Designing a minibinder against adenylyl-sulfate kinase

The target was adenylyl-sulfate kinase from Rhodococcus.

Target sequence: MSTLVVLAGLPATGKTTVAREVASRLQWPYLRLDTIEHRITTAGIVPGTVGYSVLYALAADQLAVGVPVVVDSVSPVAASRDAWRKVASETGAEIVLIEVACSDVDEHRRRVRTRDVGIPGLAVPTWADIQDRDYEPWTSPHHVLDTAGQSVEESVEQVLRWIDVNPVREFSKGTR

Starting binder: NLRLVYSIIIAVKREMARTMPGNPGMRDSLKIAYDTIARVLGAAGLFSDEDFERIVEFVQTSDDEEEDEELIEELAAS

Predicted complex (target, then binder):
Amino acid sequence: MSTLVVLAGLPATGKTTVAREVASRLQWPYLRLDTIEHRITTAGIVPGTVGYSVLYALAADQLAVGVPVVVDSVSPVAASRDAWRKVASETGAEIVLIEVACSDVDEHRRRVRTRDVGIPGLAVPTWADIQDRDYEPWTSPHHVLDTAGQSVEESVEQVLRWIDVNPVREFSKGTR
Amino acid sequence: NLRLVYSIIIAVKREMARTMPGNPGMRDSLKIAYDTIARVLGAAGLFSDEDFERIVEFVQTSDDEEEDEELIEELAAS
């Protein structure tokens, strides 16, 4: 049994920082849409759905051999969120589907202005870009990680609790 | 478009390896990922059947980020 962890959400909500730290602590592969799409756009190609097609297949092939994964993508519409559920169901993996949000609008706007996307040459979205983005309300079961007013450590610990990889980790740590 | 395929493989390798340095399955996971990328992008028409052998060889030997970046630069120069 493997686990598919998806951190979805708008840019500058803390998604990438939390996803990367969770993956590091678990020693799991970290798969990021922006990494793939940046290469496609740098080659002068409009990505269309190719970036997501690669990302879904990367996750599916790891899960099929029992390797759990952490995925970092905006997943802005029901179709993309449903596709992650399909990846989990077809591989027999459990899914931990998380919407990462920042409920403090002023903090989210500030983060957009100051964000480092961590990919050289990748343009940073503006606040207007984020407000104009096609991002559907969430209407199906999922977790909400609200990063407003909390530390990265607090957010990471919440995600680890939802993953519940637990009996080994509980023995090894003892902290609550 | 072969340069694009290699650049995607190298970029994904870097992200995956960064979070897995203590995982004994890391090399196997990376090799699976390279095969995945080649399969999906090959199906999208980004390289020919003739190029497949070069991608397989690259996948089997790609263990050094500096050598990988040199290969991308060489492909860009050709």

All structures and effects on binding here were computed, with each outcome reflecting how a structure prediction model judged the interface rather than any measurement.

1. The first candidate carried the binder substitutions L4→M, M20→T and I37→A, and ranked far lower than the starting design, which remained the baseline. M4 reached further over the target, adding I40 and I45, and T20 still lay against target W28 and P29. However, A37 only grazed target L58, where isoleucine had packed, and binder N23 lost its hydrogen bonds to target Q27. Thinner packing in the second helix may have contributed.

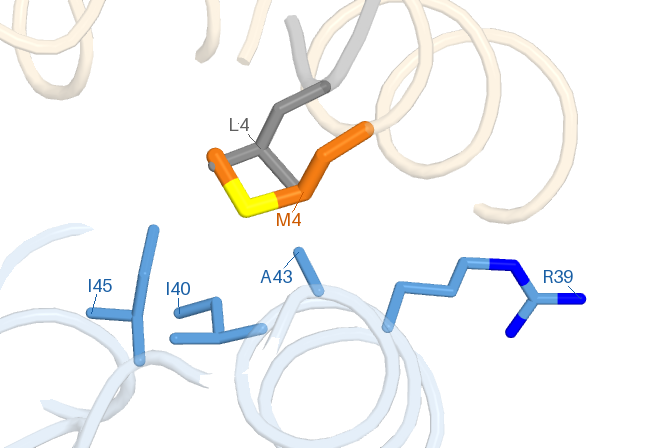
L4→M beside target R39, I40, A43 and I45, with the old side chain gray, the new one orange and target residues blue. Here and below, any dashes link polar atoms that lie close in one sampled model; the text follows the consensus of the predictions, so the two can differ.

2. L4→E, V40→S and L41→Y were predicted to weaken binding severely. The model could not place this binder reliably, so its new contacts were unknown. In the baseline, L4 had rested on target R39 and A43, while V40 and L41 both covered target V54. Making these nonpolar side chains more polar probably suited the surface poorly.

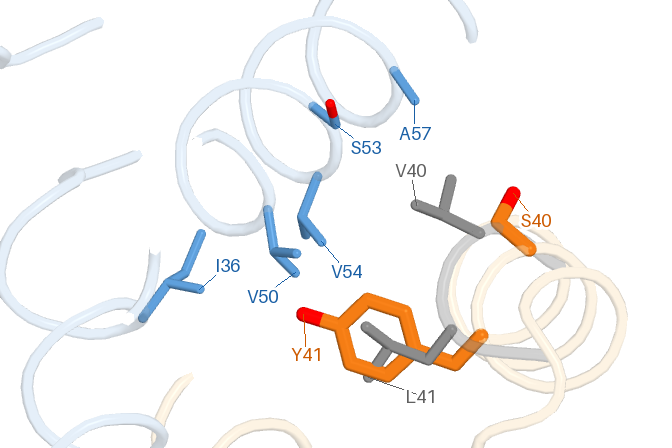
V40→S and L41→Y, overlaid on the baseline pose, near target I36, V50, S53, V54 and A57.

3. With P21→K, I32→R and A33→L, the modelled interface deteriorated. The backbone of K21, in the loop between the first two helices, gained a hydrogen bond to target Q27. R32 kept the contact with target V65 but lost the one with D61, forming no salt bridge despite its opposite charge. The larger L33 still only brushed target L58, so the added bulk bought little.

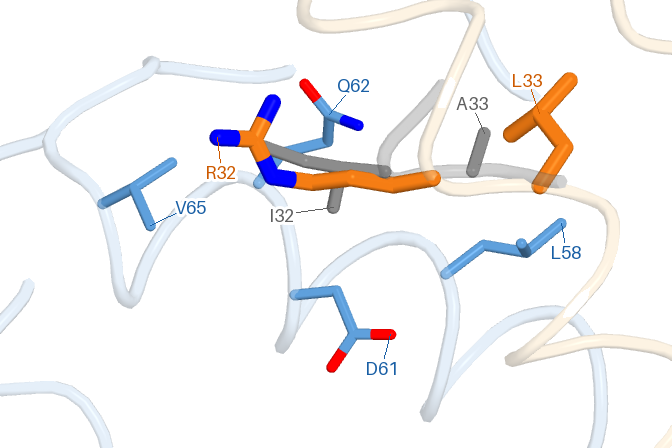
I32→R and A33→L with target L58, D61, Q62 and V65.

4. I8→V, R14→Y and R18→F, all in the first helix, left predicted affinity about unchanged, and the baseline was kept. V8 packed against target R39 as isoleucine had. Binder R14 and R18 had sat near the like charges of target R39 and R20, but their aromatic replacements made little or no contact. Relieving that apparent repulsion brought no net gain.

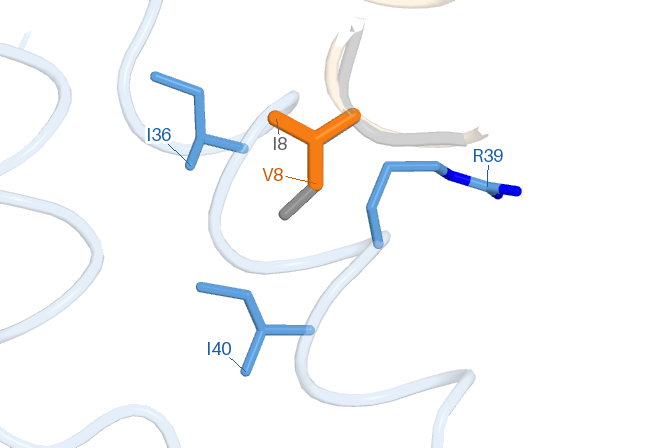
I8→V with target I36, R39 and I40.

5. Predicted affinity decreased sharply with N23→L, S29→D and R39→N. Binder N23 had hydrogen-bonded to target Q27, S29 to target Q62, and binder R39 had formed a salt bridge with target D61. None of the replacements held a steady contact. Aspartate at 29 may also have been unwelcome near the acidic D61, although the three effects could not be separated.

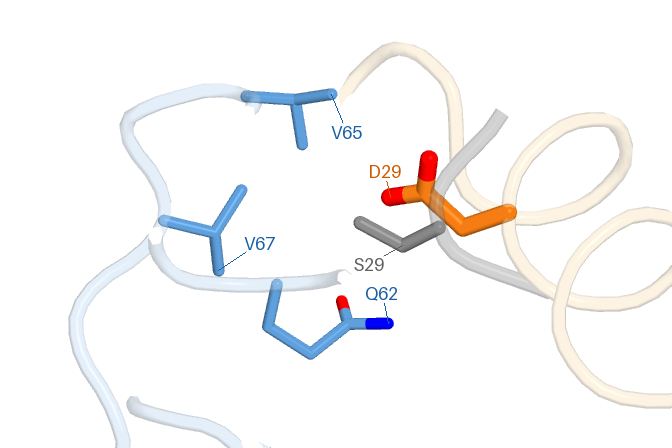
S29→D, with the old binder overlaid on the new pose, near target Q62, V65 and V67.

6. S7→W, L46→N and E70→A were predicted to strengthen binding, and this candidate became the baseline. W7 packed against target R39, which serine had hardly reached; an aromatic ring can lie favorably along an arginine. Binder L4 and I8 also picked up target I40 and I36, respectively. Positions 46 and 70 had no steady target contact before or after, but indirect effects remained possible, so tryptophan could not be given the credit.

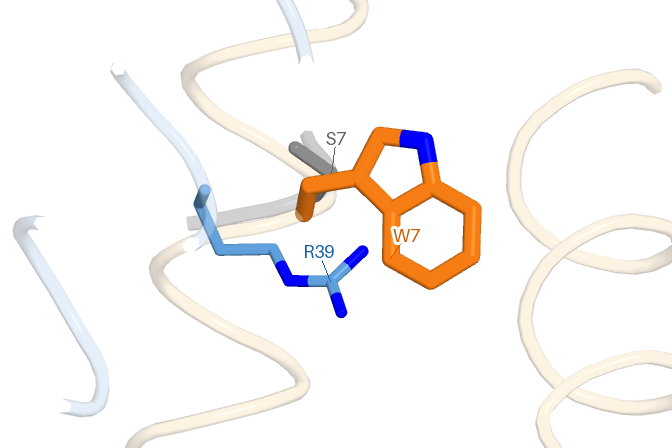
S7→W beside target R39.

7. The candidate with E15→L, S29→D and V40→A ranked far below the new baseline, and no dependable pose emerged. Binder E15 had made a salt bridge with target R20 and a hydrogen bond to T35, neither of which a leucine side chain can supply. Alanine offered less surface to cover target V54, and aspartate again replaced the serine that bonded to target Q62.

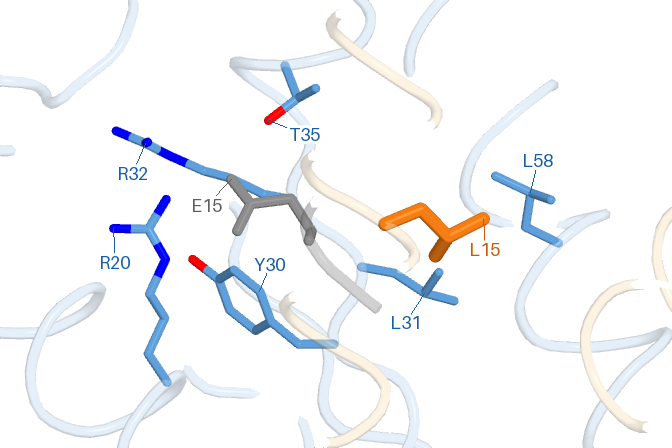
E15→L, overlaid on the baseline pose, among target R20, Y30, L31, R32, T35 and L58.

8. W7→F, A11→L and I37→S were predicted to impair binding. F7 still packed on target R39, and L11 made fuller contact with target T35 and R39 than alanine had. S37, however, barely reached target L58. As in the first candidate, shortening I37 accompanied a loss, suggesting that this nonpolar patch needed a substantial hydrophobic partner.

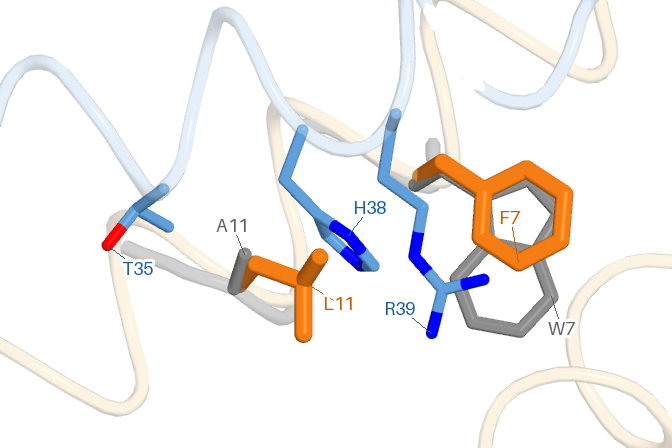
A11→L and W7→F with target T35, H38 and R39.

9. The modelled interface deteriorated markedly with E15→K, I37→A and V40→I. K15 kept its packing on target Y30 and found a hydrogen bond to the backbone of G118, but lost the bonds to R20 and T35 and brought a positive charge close to target R32. A37 again fell short of target L58, while I40 added contact with target A57. Charge reversal and weaker packing were both plausible causes.

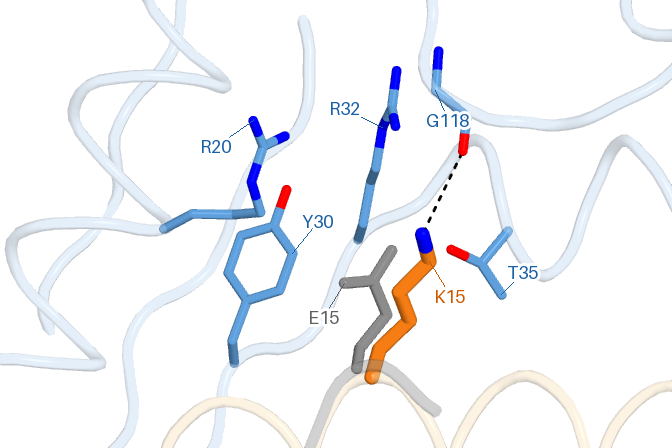
E15→K among target R20, Y30, R32, T35 and G118.

10. E15→Q, P21→K and S29→R ranked about level with the baseline and were not carried forward. Q15 retained only the packing on target Y30, so neither the salt bridge nor the T35 hydrogen bond appeared indispensable in this combination. R29 preserved the backbone hydrogen bond to target Q62 and reached V67, while the K21 backbone bonded to target Q27. These contacts may have offset the losses.

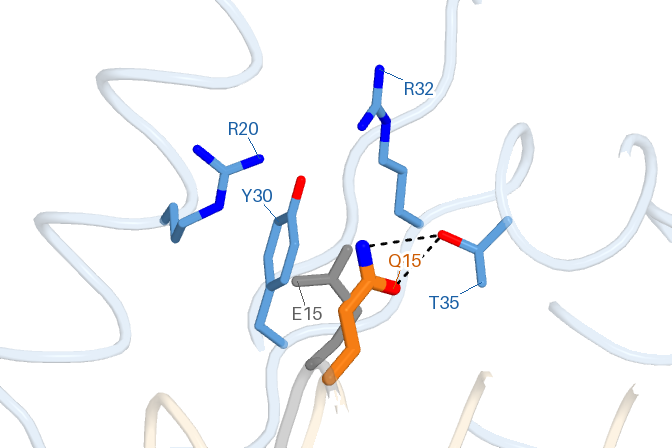
E15→Q with target R20, Y30, R32 and T35.

11. Predicted affinity decreased with W7→Y, I8→D and V40→H. Y7 maintained the packing on target R39. D8 lost contact with that arginine and left a carboxylate against the nonpolar target I36, while H40 touched target S53 instead of V54. Polar groups at these two hydrophobic sites offered a likelier explanation than the exchange of aromatic rings.

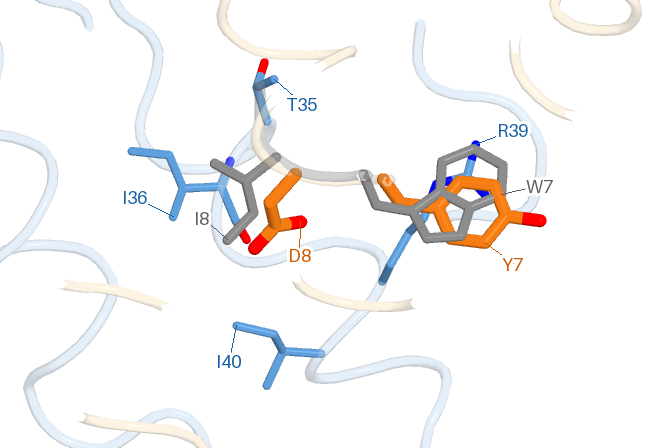
I8→D and W7→Y with target T35, I36, R39 and I40.

12. The combination W7→E, T19→I and M20→L was predicted to weaken binding. E7 formed a salt bridge with target R39, but binder E65 lost its own bridge to that residue. L20 kept the packing on target W28 and P29. I19 extended to target R20 but, lacking a hydroxyl, gave up the hydrogen bond to the backbone of target W28, a possible source of the decline.

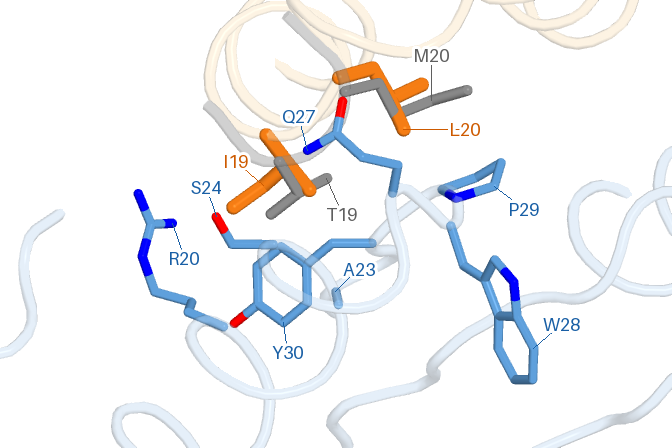
T19→I and M20→L with target R20, A23, S24, Q27, W28, P29 and Y30.

13. With W7→S, F47→V and D68→E, the modelled interface improved, and all three substitutions entered the baseline. The restored S7 now hydrogen-bonded to target R39, so an aromatic ring there was not required. E68, in the fourth helix and one methylene longer than aspartate, formed a salt bridge with the same arginine as binder E65 lost its own. Position 47 made no steady target contact either way. Better polar pairing around target R39 was a reasonable, though untested, explanation.

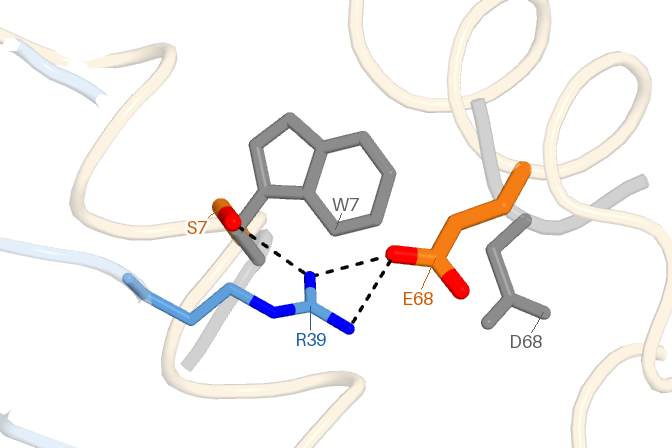
W7→S and D68→E around target R39.

14. E15→L, T19→K and P21→W ranked lower than this baseline. L15 packed along target Y30, L31, R32 and T35 but made no polar bonds. K19 hydrogen-bonded to the backbone of target S24, at the expense of threonine's snug packing and its bond to target W28. W21 found no steady partner, and binder V12 lost target I36 and L58. The first helix seemed less well seated.

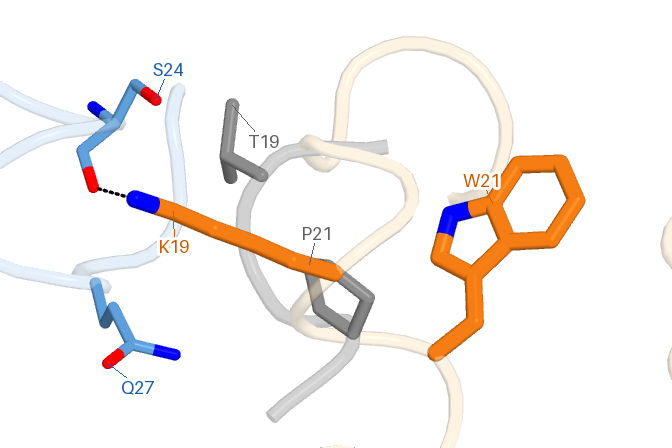
T19→K and P21→W, with the old binder overlaid on the new pose, near target S24 and Q27.

15. I8→M, P21→S and R39→L made little difference to predicted binding, so the baseline stood. The flexible, nonpolar M8 left target R39 but contacted I36, I40 and V54, and the S21 backbone bonded to target Q27. Binder L39 lost the salt bridge to target D61. That bridge was therefore either modest in value or compensated by the other substitutions.

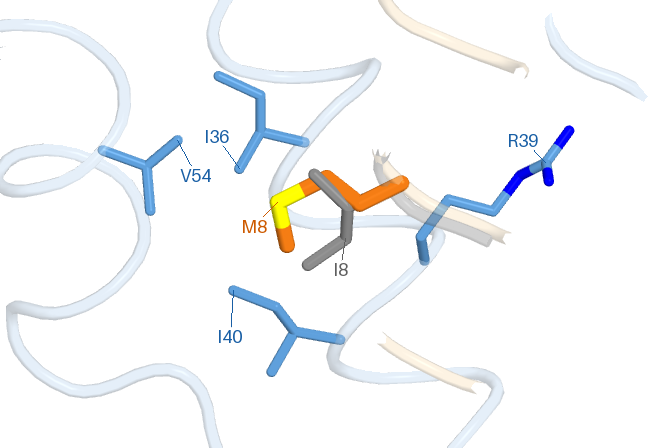
I8→M with target I36, R39, I40 and V54.

16. Predicted affinity decreased for the candidate carrying L4→F, T19→I and A33→V. F4 traded target R39 for A43 and I45 while keeping I40, and V33 gained packing on target L58. I19 once more lost the hydrogen bond to the target W28 backbone. The recurrence suggested that extra nonpolar contact did not replace threonine's hydroxyl, although this substitution was never tested alone.

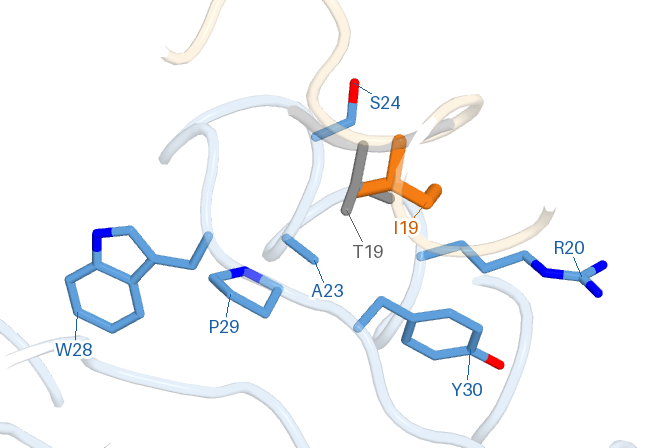
T19→I with target R20, A23, S24, W28, P29 and Y30.

17. The conservative substitutions R27→K, D51→N and I55→V left the modelled interface essentially unchanged and were not adopted. None of these binder positions, in the second and third helices, had steady contact with the target before or after, which was consistent with the neutral result.

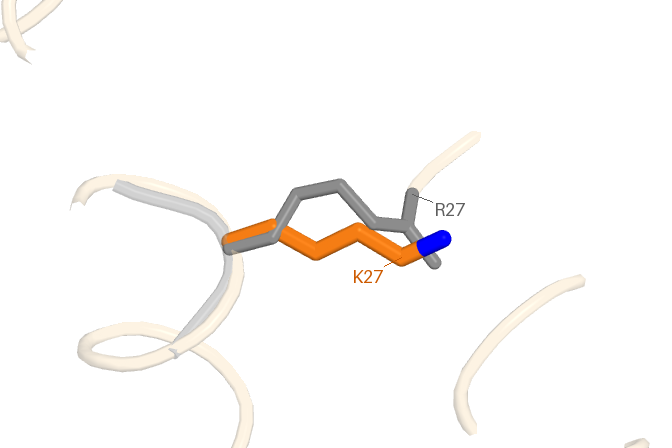
R27→K, with no target residue close enough to be drawn.

18. R14→Q, E15→V and T36→W were predicted to impair binding severely, and the binder could not be positioned with confidence. Binder T36 had fitted against target A57, L58 and D61 and hydrogen-bonded to D61, so tryptophan was probably too large for the site. Valine also removed the polar group at 15. R14 seemed a less likely cause, since its earlier replacement had been tolerated.

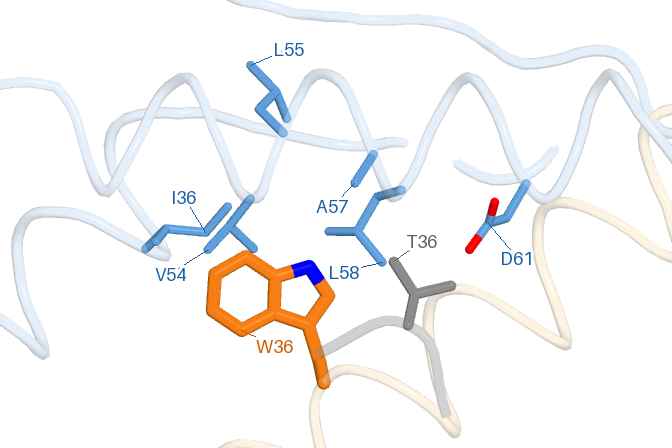
T36→W, overlaid on the baseline pose, among target I36, V54, L55, A57, L58 and D61.

The best design overall was candidate 13, which ranked far higher than the start and had a confidently predicted interface. It retained L46→N, F47→V, D68→E and E70→A, with position 7 back at its original serine. Of the four changed residues, only E68 steadily contacted the target, so contacts explained the gain only in part.

Final binder: NLRLVYSIIIAVKREMARTMPGNPGMRDSLKIAYDTIARVLGAAGNVSDEDFERIVEFVQTSDDEEEEEALIEELAAS

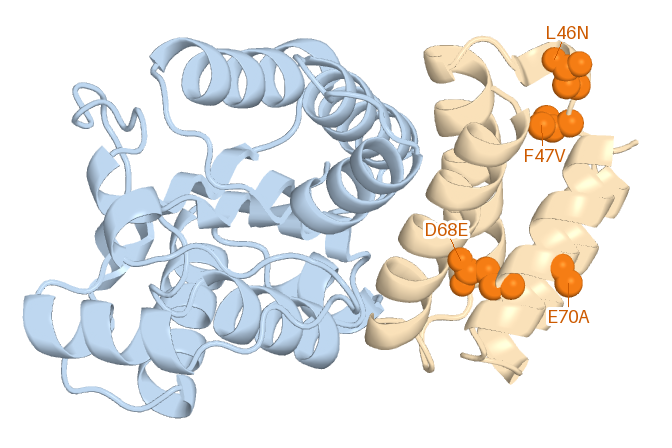
The final complex, with the target pale blue, the binder pale orange and side chains that differ from the start shown as orange spheres.

Because substitutions always came in groups, the preferences at individual positions remained inferences. The predictions favored a hydrophobic face over target I36, I40, V54 and L58, supplied by binder L4, I8, V12, I37, V40 and L41, with M16 and M20 covering the stretch around target P29. Position 8 tolerated valine or methionine, whereas every candidate that altered L4, I37 or V40 ranked lower.

Around that face, the predictions favored well-fitted polar groups on the binder: threonine at 19 for the target W28 backbone, threonine at 36 for target D61, and glutamate or glutamine at 15, near target R20 and T35. Serine or arginine at 29 kept a bond to target Q62, and binder G22 and N23 held target Q27. Target R39 was best served by binder S7 together with E68. The changes to avoid, on these predictions, were aspartate at 8 or 29, lysine or a nonpolar residue at 15 or 19, a small side chain at 37, and a bulky one at 36.